User: The target is a DUF6941 family protein from Rhodococcus, possibly just one domain of it: MIVTGAFLADDATAVNGKLYVWGGVLTSFTRPTPTAPSEITPMLVVLTQAEDGDTTGTVPIEIHGPDGNVQRGNLPVPEITRTGTRSGFFFARVSFHVPQDGRYSIVVGSVSIPVEIDTNTD
The starting design is a 65-residue minibinder: SLTIKERLRIVFKEAKKLGISGYPIIVLMIAGIPTAMVQNAKSEKDRKIVEELLRKQGFKVVKPN

The two are predicted to dock like this:
């Protein structure tokens, strides 16, 4: 399974094999106060190309923080995305912890998504 | 009814009250059912607590690969 692209959005769905996305592309999140919850829950949209004989059912995800910490997981790939000729994408709602302001990197397979986190001080 | 995003927010608020945070959650729709997987929980105890909070919010819970 080759990841050819990835991005964050507010939401996503599929209708008749076509991708529909709302509120994308997200490149930053602003916490409304310094004490706001440290989790964000974007929709992750992943663009894929199936490889011949590929039986791998997951794509690795890593969230690299500005302090060098890494959150790790595995994204399950739907069967239609792995084996179907009509679908070169999947999406999942992913939550991850962003306790500090700064630049985070979400690495999906070989693709890196930069995300800036800041906090409103007013 | 509550959206998936709203349900996750409730789970995070309840887990924070118990001092549990810092783990990714992945949600997929499988056969129309929101299905959640807790990633990299610090301990099996923390994982089970978060999994129960997810079930209370109507998620099917599966373990990651």
């Amino acid at each position: 399974m080759i990841v050819t692209g990835a991005f964050l959005a507010d939401d996503a769905t599929a209708v008749n094999g076509k991708l529909y996305v709302w509120g994308g592309v997200l490149t930053s999140f602003t916490r409304p106060t310094p004490t706001a919850p440290s989790e964000i829950t974007p929709m992750l949209v992943v663009l894929t190309q199936a490889e011949d004989g590929d039986t791998t059912g997951t794509v690795p995800i890593e969230i690299h923080g500005p302090d060098g910490n890494v959150q790790r997981g595995n994204l399950p790939v739907p069967e239609i995305t792995r084996t179907g000729t009509r679908s070169g994408f999947f999406f999942a709602r992913v939550s991850f912890h962003v306790p500090q302001d700064g630049r985070y990197s979400i690495v999906v397979g070989s693709v890196s998504i930069p995300v800036e986190i800041d906090t409103n001080t007013d | 009814s509550l959206t998936i995003k709203e349900r996750l927010r409730i789970v995070f608020k309840e887990a924070k009250k118990l001092g549990i945070s810092g783990y990714p959650i992945i949600v997929l729709m499988i056969a129309g059912i929101p299905t959640a997987m807790v990633q990299n929980a610090k301990s099996e105890k923390d994982r089970k607590i978060v999994e129960e909070l997810l079930r209370k919010q109507g998620f099917k819970v599966v373990k990651p690969n």
Where does it sit?

Expert: Against a site made mostly of strands. The binder's first strand pairs with the target through backbone hydrogen bonds, Ile25 to target Ser95 and Val27 to target Arg93. Its first helix lies by target Glu39 and Arg93, while its second strand and the following loop meet the stretch from Arg72 to Pro76. All structures and binding effects described here are computed predictions, not measurements.

User: What does Ile25Lys+Ile26Glu do? In the binder's first strand, Ile25 pairs with target Ser95 and Ile26 rests on target Leu75.

Expert: This mutant is strongly disfavored by the calculation, and no reliable bound arrangement emerges. Putting charges in place of greasy, strand-forming side chains probably disrupts the pairing, though neither replacement can be blamed individually.

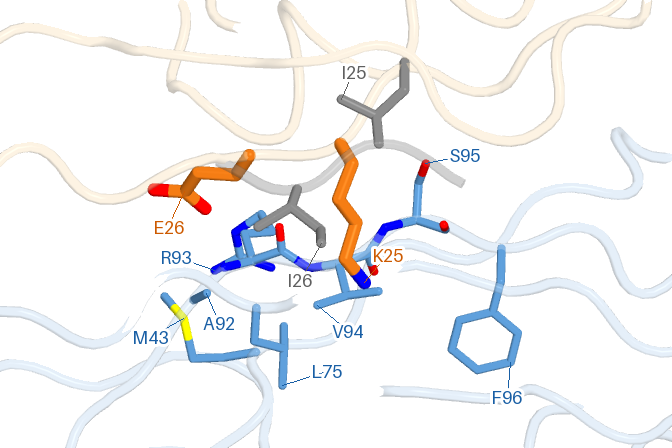
Ile25Lys+Ile26Glu is overlaid on the earlier pose near target Leu75 and Ala92 to Phe96, with old side chains gray, new ones orange and target residues blue. The close-ups each come from a single predicted structure, whose polar contacts are dashed; a bond that most other predictions lack is treated as absent in the text.

User: And Gly22Leu? This loop glycine grazes target Gln71 and His97.

Expert: The calculation disfavors it and cannot place the binder with confidence. The loop may need glycine's flexibility or lack room for leucine.

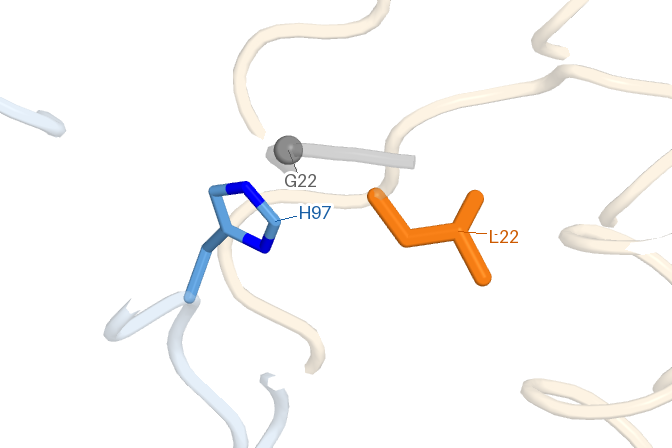
Gly22Leu is overlaid on the earlier pose beside target His97.

User: Binder Asn40, in a loop, lies against target Arg72 and hydrogen-bonds to its backbone. What about Asn40Tyr?

Expert: The calculation is indifferent. Tyrosine keeps the contact with Arg72 but loses the hydrogen bond, so either that bond matters little or the ring compensates. The starting design remains the running best.

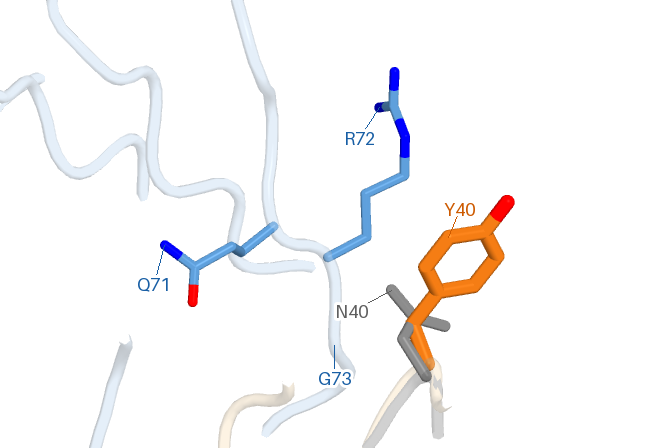
Asn40Tyr is shown with target Gln71, Arg72 and Gly73.

User: How does Phe12Leu fare? Phe12, in the first helix, presses against target Glu39 and Ser95.

Expert: It is strongly favored by the calculation and becomes the running best. Leucine touches the same residues, while binder Lys16 gains a hydrogen bond to target Ser38 and binder Ile26 reaches target Val94. Removing the bulky ring may let the binder settle better against this polar patch.

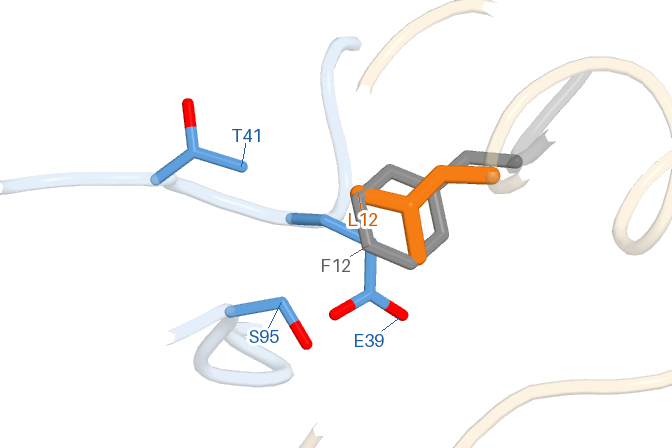
Phe12Leu is shown with target Glu39, Thr41 and Ser95.

User: One helical turn earlier, Leu8 leans on target Thr41 and Arg93. What happens with Leu8Thr?

Expert: The calculation strongly disfavors this one. Threonine only brushes Thr41 and Ser95, and the contact with Arg93 is gone. Leucine's longer hydrocarbon side chain probably covers the nonpolar part of that arginine in a way a short, polar one cannot.

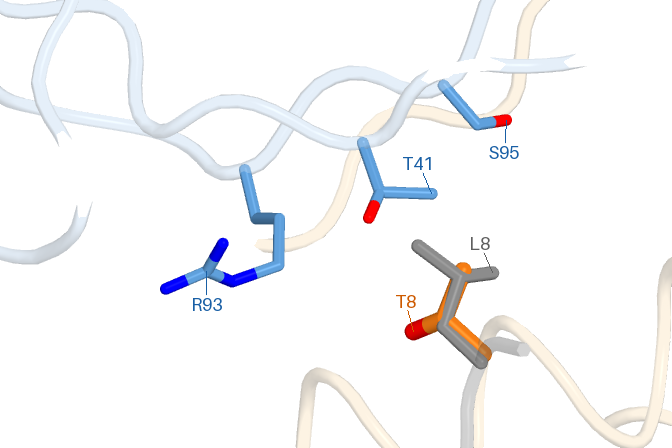
Leu8Thr is shown with target Thr41, Arg93 and Ser95.

User: Its neighbor Arg9 lightly touches target Pro37, Glu39 and Thr41. What about Arg9Lys?

Expert: The prediction hardly moves, so Arg9 stays. Lysine just skims Thr41. The charge is preserved and the original contacts are marginal, which may explain the tolerance.

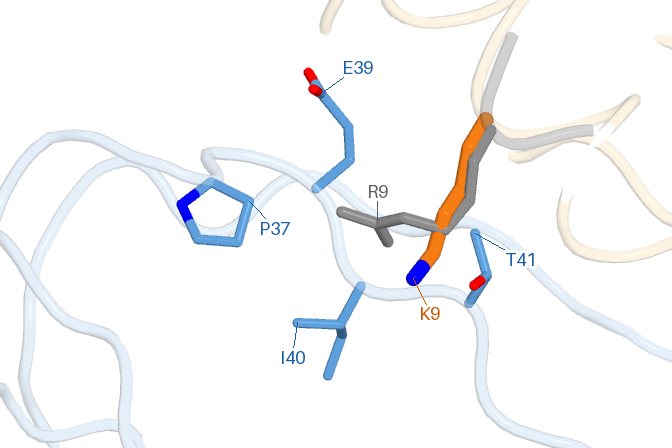
Arg9Lys is shown with target Pro37, Glu39, Ile40 and Thr41.

User: What does Leu8Ser do, at the leucine lying against target Thr41 and Arg93?

Expert: It is heavily disfavored by the calculation, which finds no dependable pose. Together with the threonine result, this suggests a need for nonpolar bulk, although both replacements are also poorer helix formers than leucine. Leu8 stays.

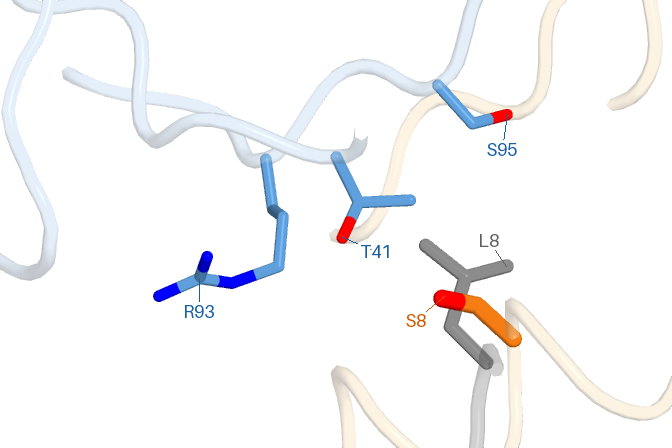
Leu8Ser is shown with target Thr41, Arg93 and Ser95.

User: In the binder's first strand, Leu28 sits against target Pro76 and Ala92. How does Leu28Gln do?

Expert: The calculation favors it, and it joins Leu12 in the running best. Glutamine retains those contacts and hydrogen-bonds to the backbone of target Pro76 and Phe91. Elsewhere, binder Lys16 gains a bond to the backbone of target Thr35, and binder Ile26 leaves target Val94. The amide plausibly helps by satisfying backbone groups that leucine can only cover.

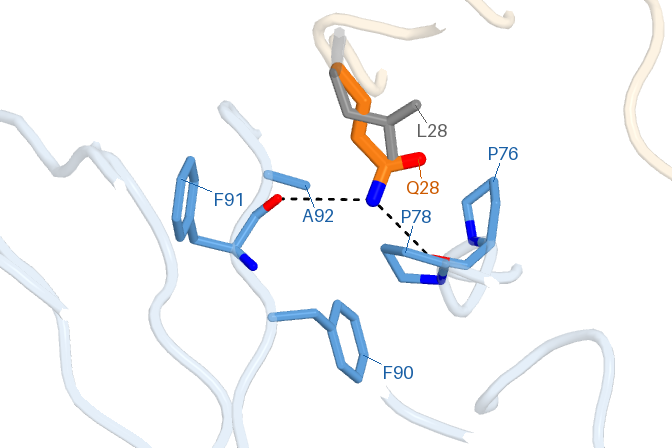
Leu28Gln is shown with target Pro76, Pro78, Phe90, Phe91 and Ala92.

User: What about Tyr23Phe+Pro24Ile? Loop residue Tyr23 grazes target Gln71 and Ser95, and Pro24, in the first strand, rests on Gln71.

Expert: The pair is favored by the calculation, and both are carried forward. Ile24 spreads across target Ile63, Gln71 and Arg72, while Phe23 lightly touches Gln71 and Ser95 to His97. Binder Gln39 now lies against target Asn74 and binder Asn40 against Gln71, although Leu12 comes away from Ser95 and Gln28 no longer rests on Pro76. Isoleucine suits a strand better than proline and offers more nonpolar surface, but the credit cannot be divided between the replacements.

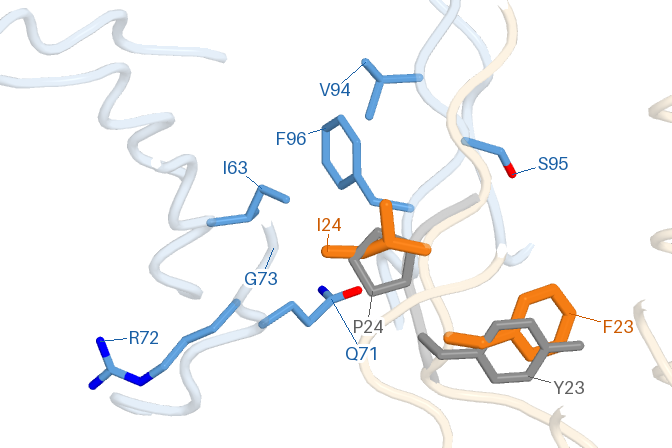
Tyr23Phe+Pro24Ile is shown with target Ile63, Gln71 to Gly73 and Val94 to Phe96.

User: Early in the first helix, Ile4 just reaches target Arg93. What does Ile4Val change?

Expert: Very little, according to the calculation. Valine makes no lasting contact with the target, which suggests that isoleucine's glancing one contributes little.

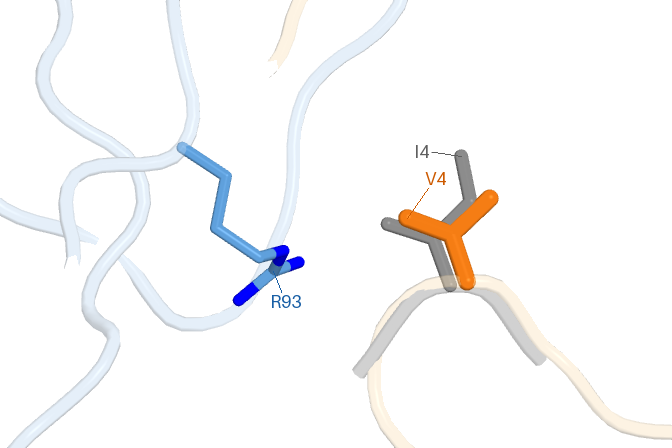
Ile4Val is shown beside target Arg93.

User: And Ile26Val, where the binder's strand rests on target Leu75?

Expert: It comes out about level with the running best. Valine still meets Leu75, and binder Gln28 regains its packing against target Pro76. Both side chains are branched, nonpolar and comfortable in strands, so they probably serve the same purpose.

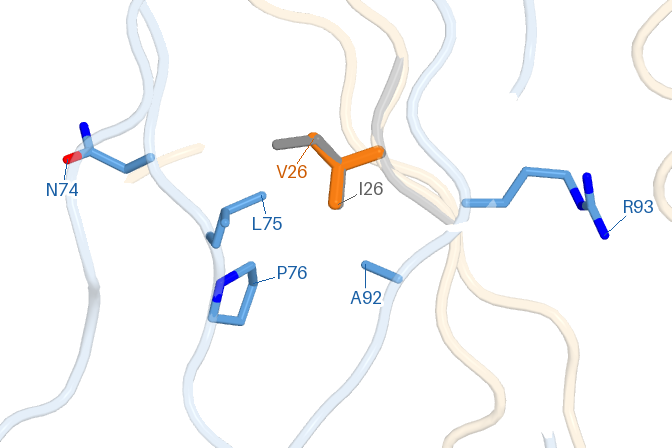
Ile26Val is shown with target Asn74, Leu75, Pro76, Ala92 and Arg93.

User: Lys48, in the binder's second helix, has no persistent contact with the target. What about Lys48Glu?

Expert: The calculation has no real preference. Glutamate also stays clear of the target, so the charge reversal is probably too remote to matter.

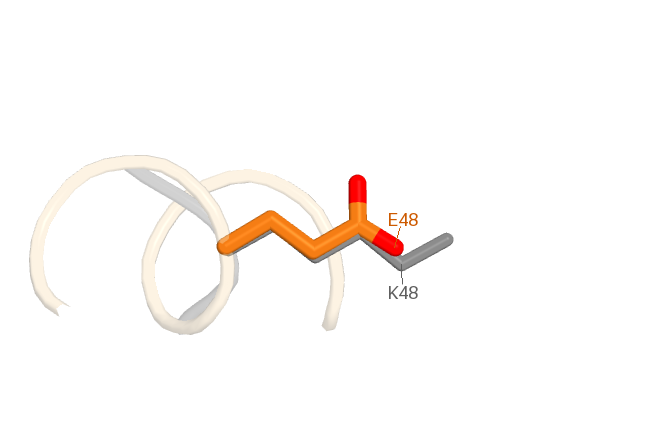
Lys48Glu is shown with no target residue close enough to be drawn.

User: How does Leu12Asn+Gln28Trp fare? Leu12 touches target Glu39, while Gln28 rests on target Ala92 and bonds to the backbone of Pro76 and Phe91.

Expert: It is neither favored nor disfavored, and is not kept. Asn12 holds on to Glu39 and hydrogen-bonds to target Ser95. Trp28 lies against Pro76 without glutamine's bonds, and binder Met37 loses its contact with that proline. Binder Gly22 and Phe23 gain backbone hydrogen bonds to target His97, which Phe23 also leans on. Gains and losses may cancel.

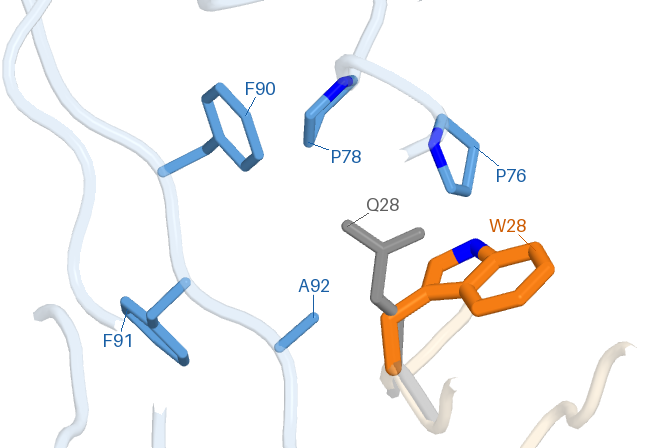
Gln28Trp is shown with target Pro76, Pro78, Phe90, Phe91 and Ala92.

User: What about Leu12Thr, at that same contact with target Glu39?

Expert: The predicted result is essentially unchanged. Threonine still meets Glu39, and binder Arg9 settles against target Pro37. Unlike position 8, this spot seems to accept a small polar residue.

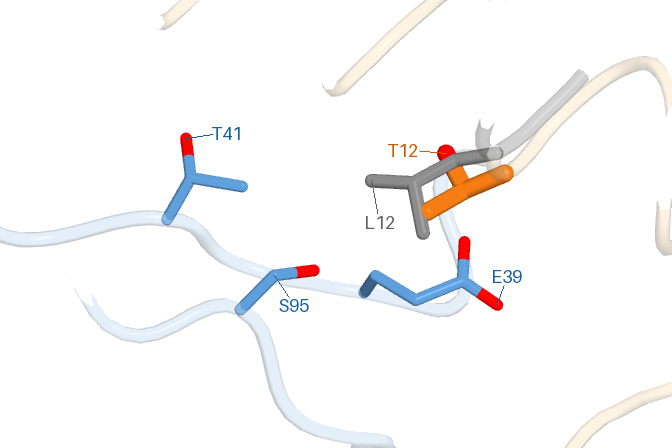
Leu12Thr is shown with target Glu39, Thr41 and Ser95.

User: And Leu12Asn alone, again replacing the leucine against target Glu39?

Expert: The calculation rates it about equal, so Leu12 stays. Asparagine keeps the Glu39 contact and bonds to target Ser95 with no clear benefit. Modest size, more than polarity, appears to matter here. The result also implies that Trp28 makes little net difference alongside Asn12, so glutamine's hydrogen bonds are not the only option at position 28.

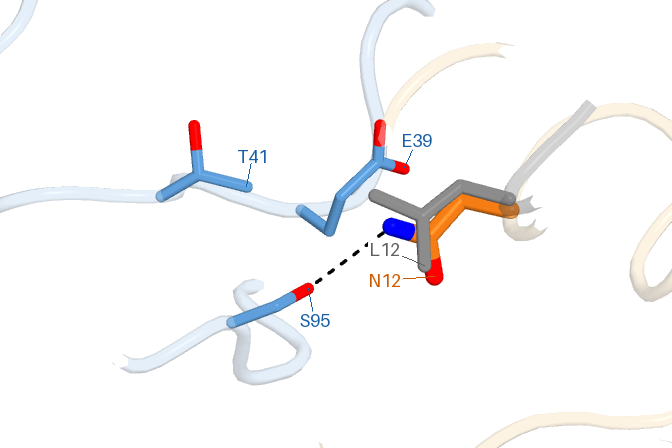
Leu12Asn is shown with target Glu39, Thr41 and Ser95.

User: The binder's C-terminal Asn65 lies against target Thr58. What does Asn65Gln do?

Expert: It leaves the prediction much as it is. The longer amide only brushes target Gly57 and Thr58, suggesting that this peripheral contact counts for little.

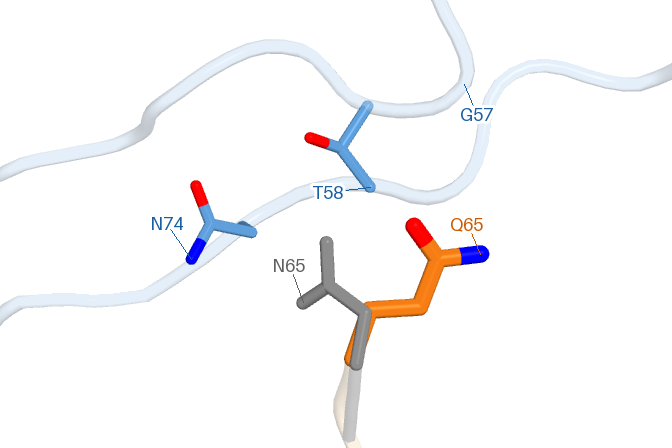
Asn65Gln is shown with target Gly57, Thr58 and Asn74.

User: Which design is best overall?

Expert: The one carrying Phe12Leu+Tyr23Phe+Pro24Ile+Leu28Gln, which the calculation strongly favors over the start and models with a confident interface: SLTIKERLRIVLKEAKKLGISGFIIIVQMIAGIPTAMVQNAKSEKDRKIVEELLRKQGFKVVKPN

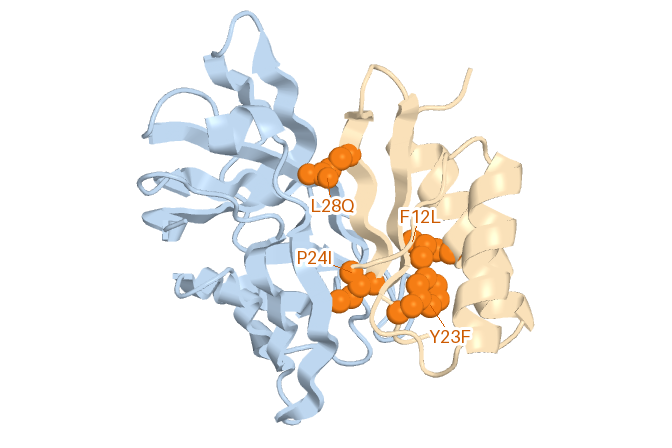
The whole final complex is shown with the target pale blue, the binder pale orange and side chains that differ from the start as orange spheres.

User: So what does this target want from a binder?

Expert: The predictions favor a binder strand whose positions 25 and 27 pair with the backbone of target Ser95 and Arg93, with isoleucine or valine at 26 against target Leu75. They favor Phe23 together with Ile24, the latter reaching target Ile63, Gln71 and Arg72. At 28, glutamine bonding to the target backbone is preferred to leucine, and tryptophan appears tolerable. Binder Met37, Gln39 and Asn40 extend the modelled interface along target Gln71 to Pro76, though only position 40 is probed, and it also accepts tyrosine.

In the helix, the predictions favor leucine at 8 against target Arg93, and a modest side chain at 12 by target Glu39, whether leucine, threonine or asparagine. Binder positions 4, 9, 48 and 65 tolerate the replacements tried. The things to avoid, by these predictions, are short polar residues at 8, phenylalanine at 12, leucine in place of Gly22, and the charged pair Lys25 and Glu26 in the pairing strand.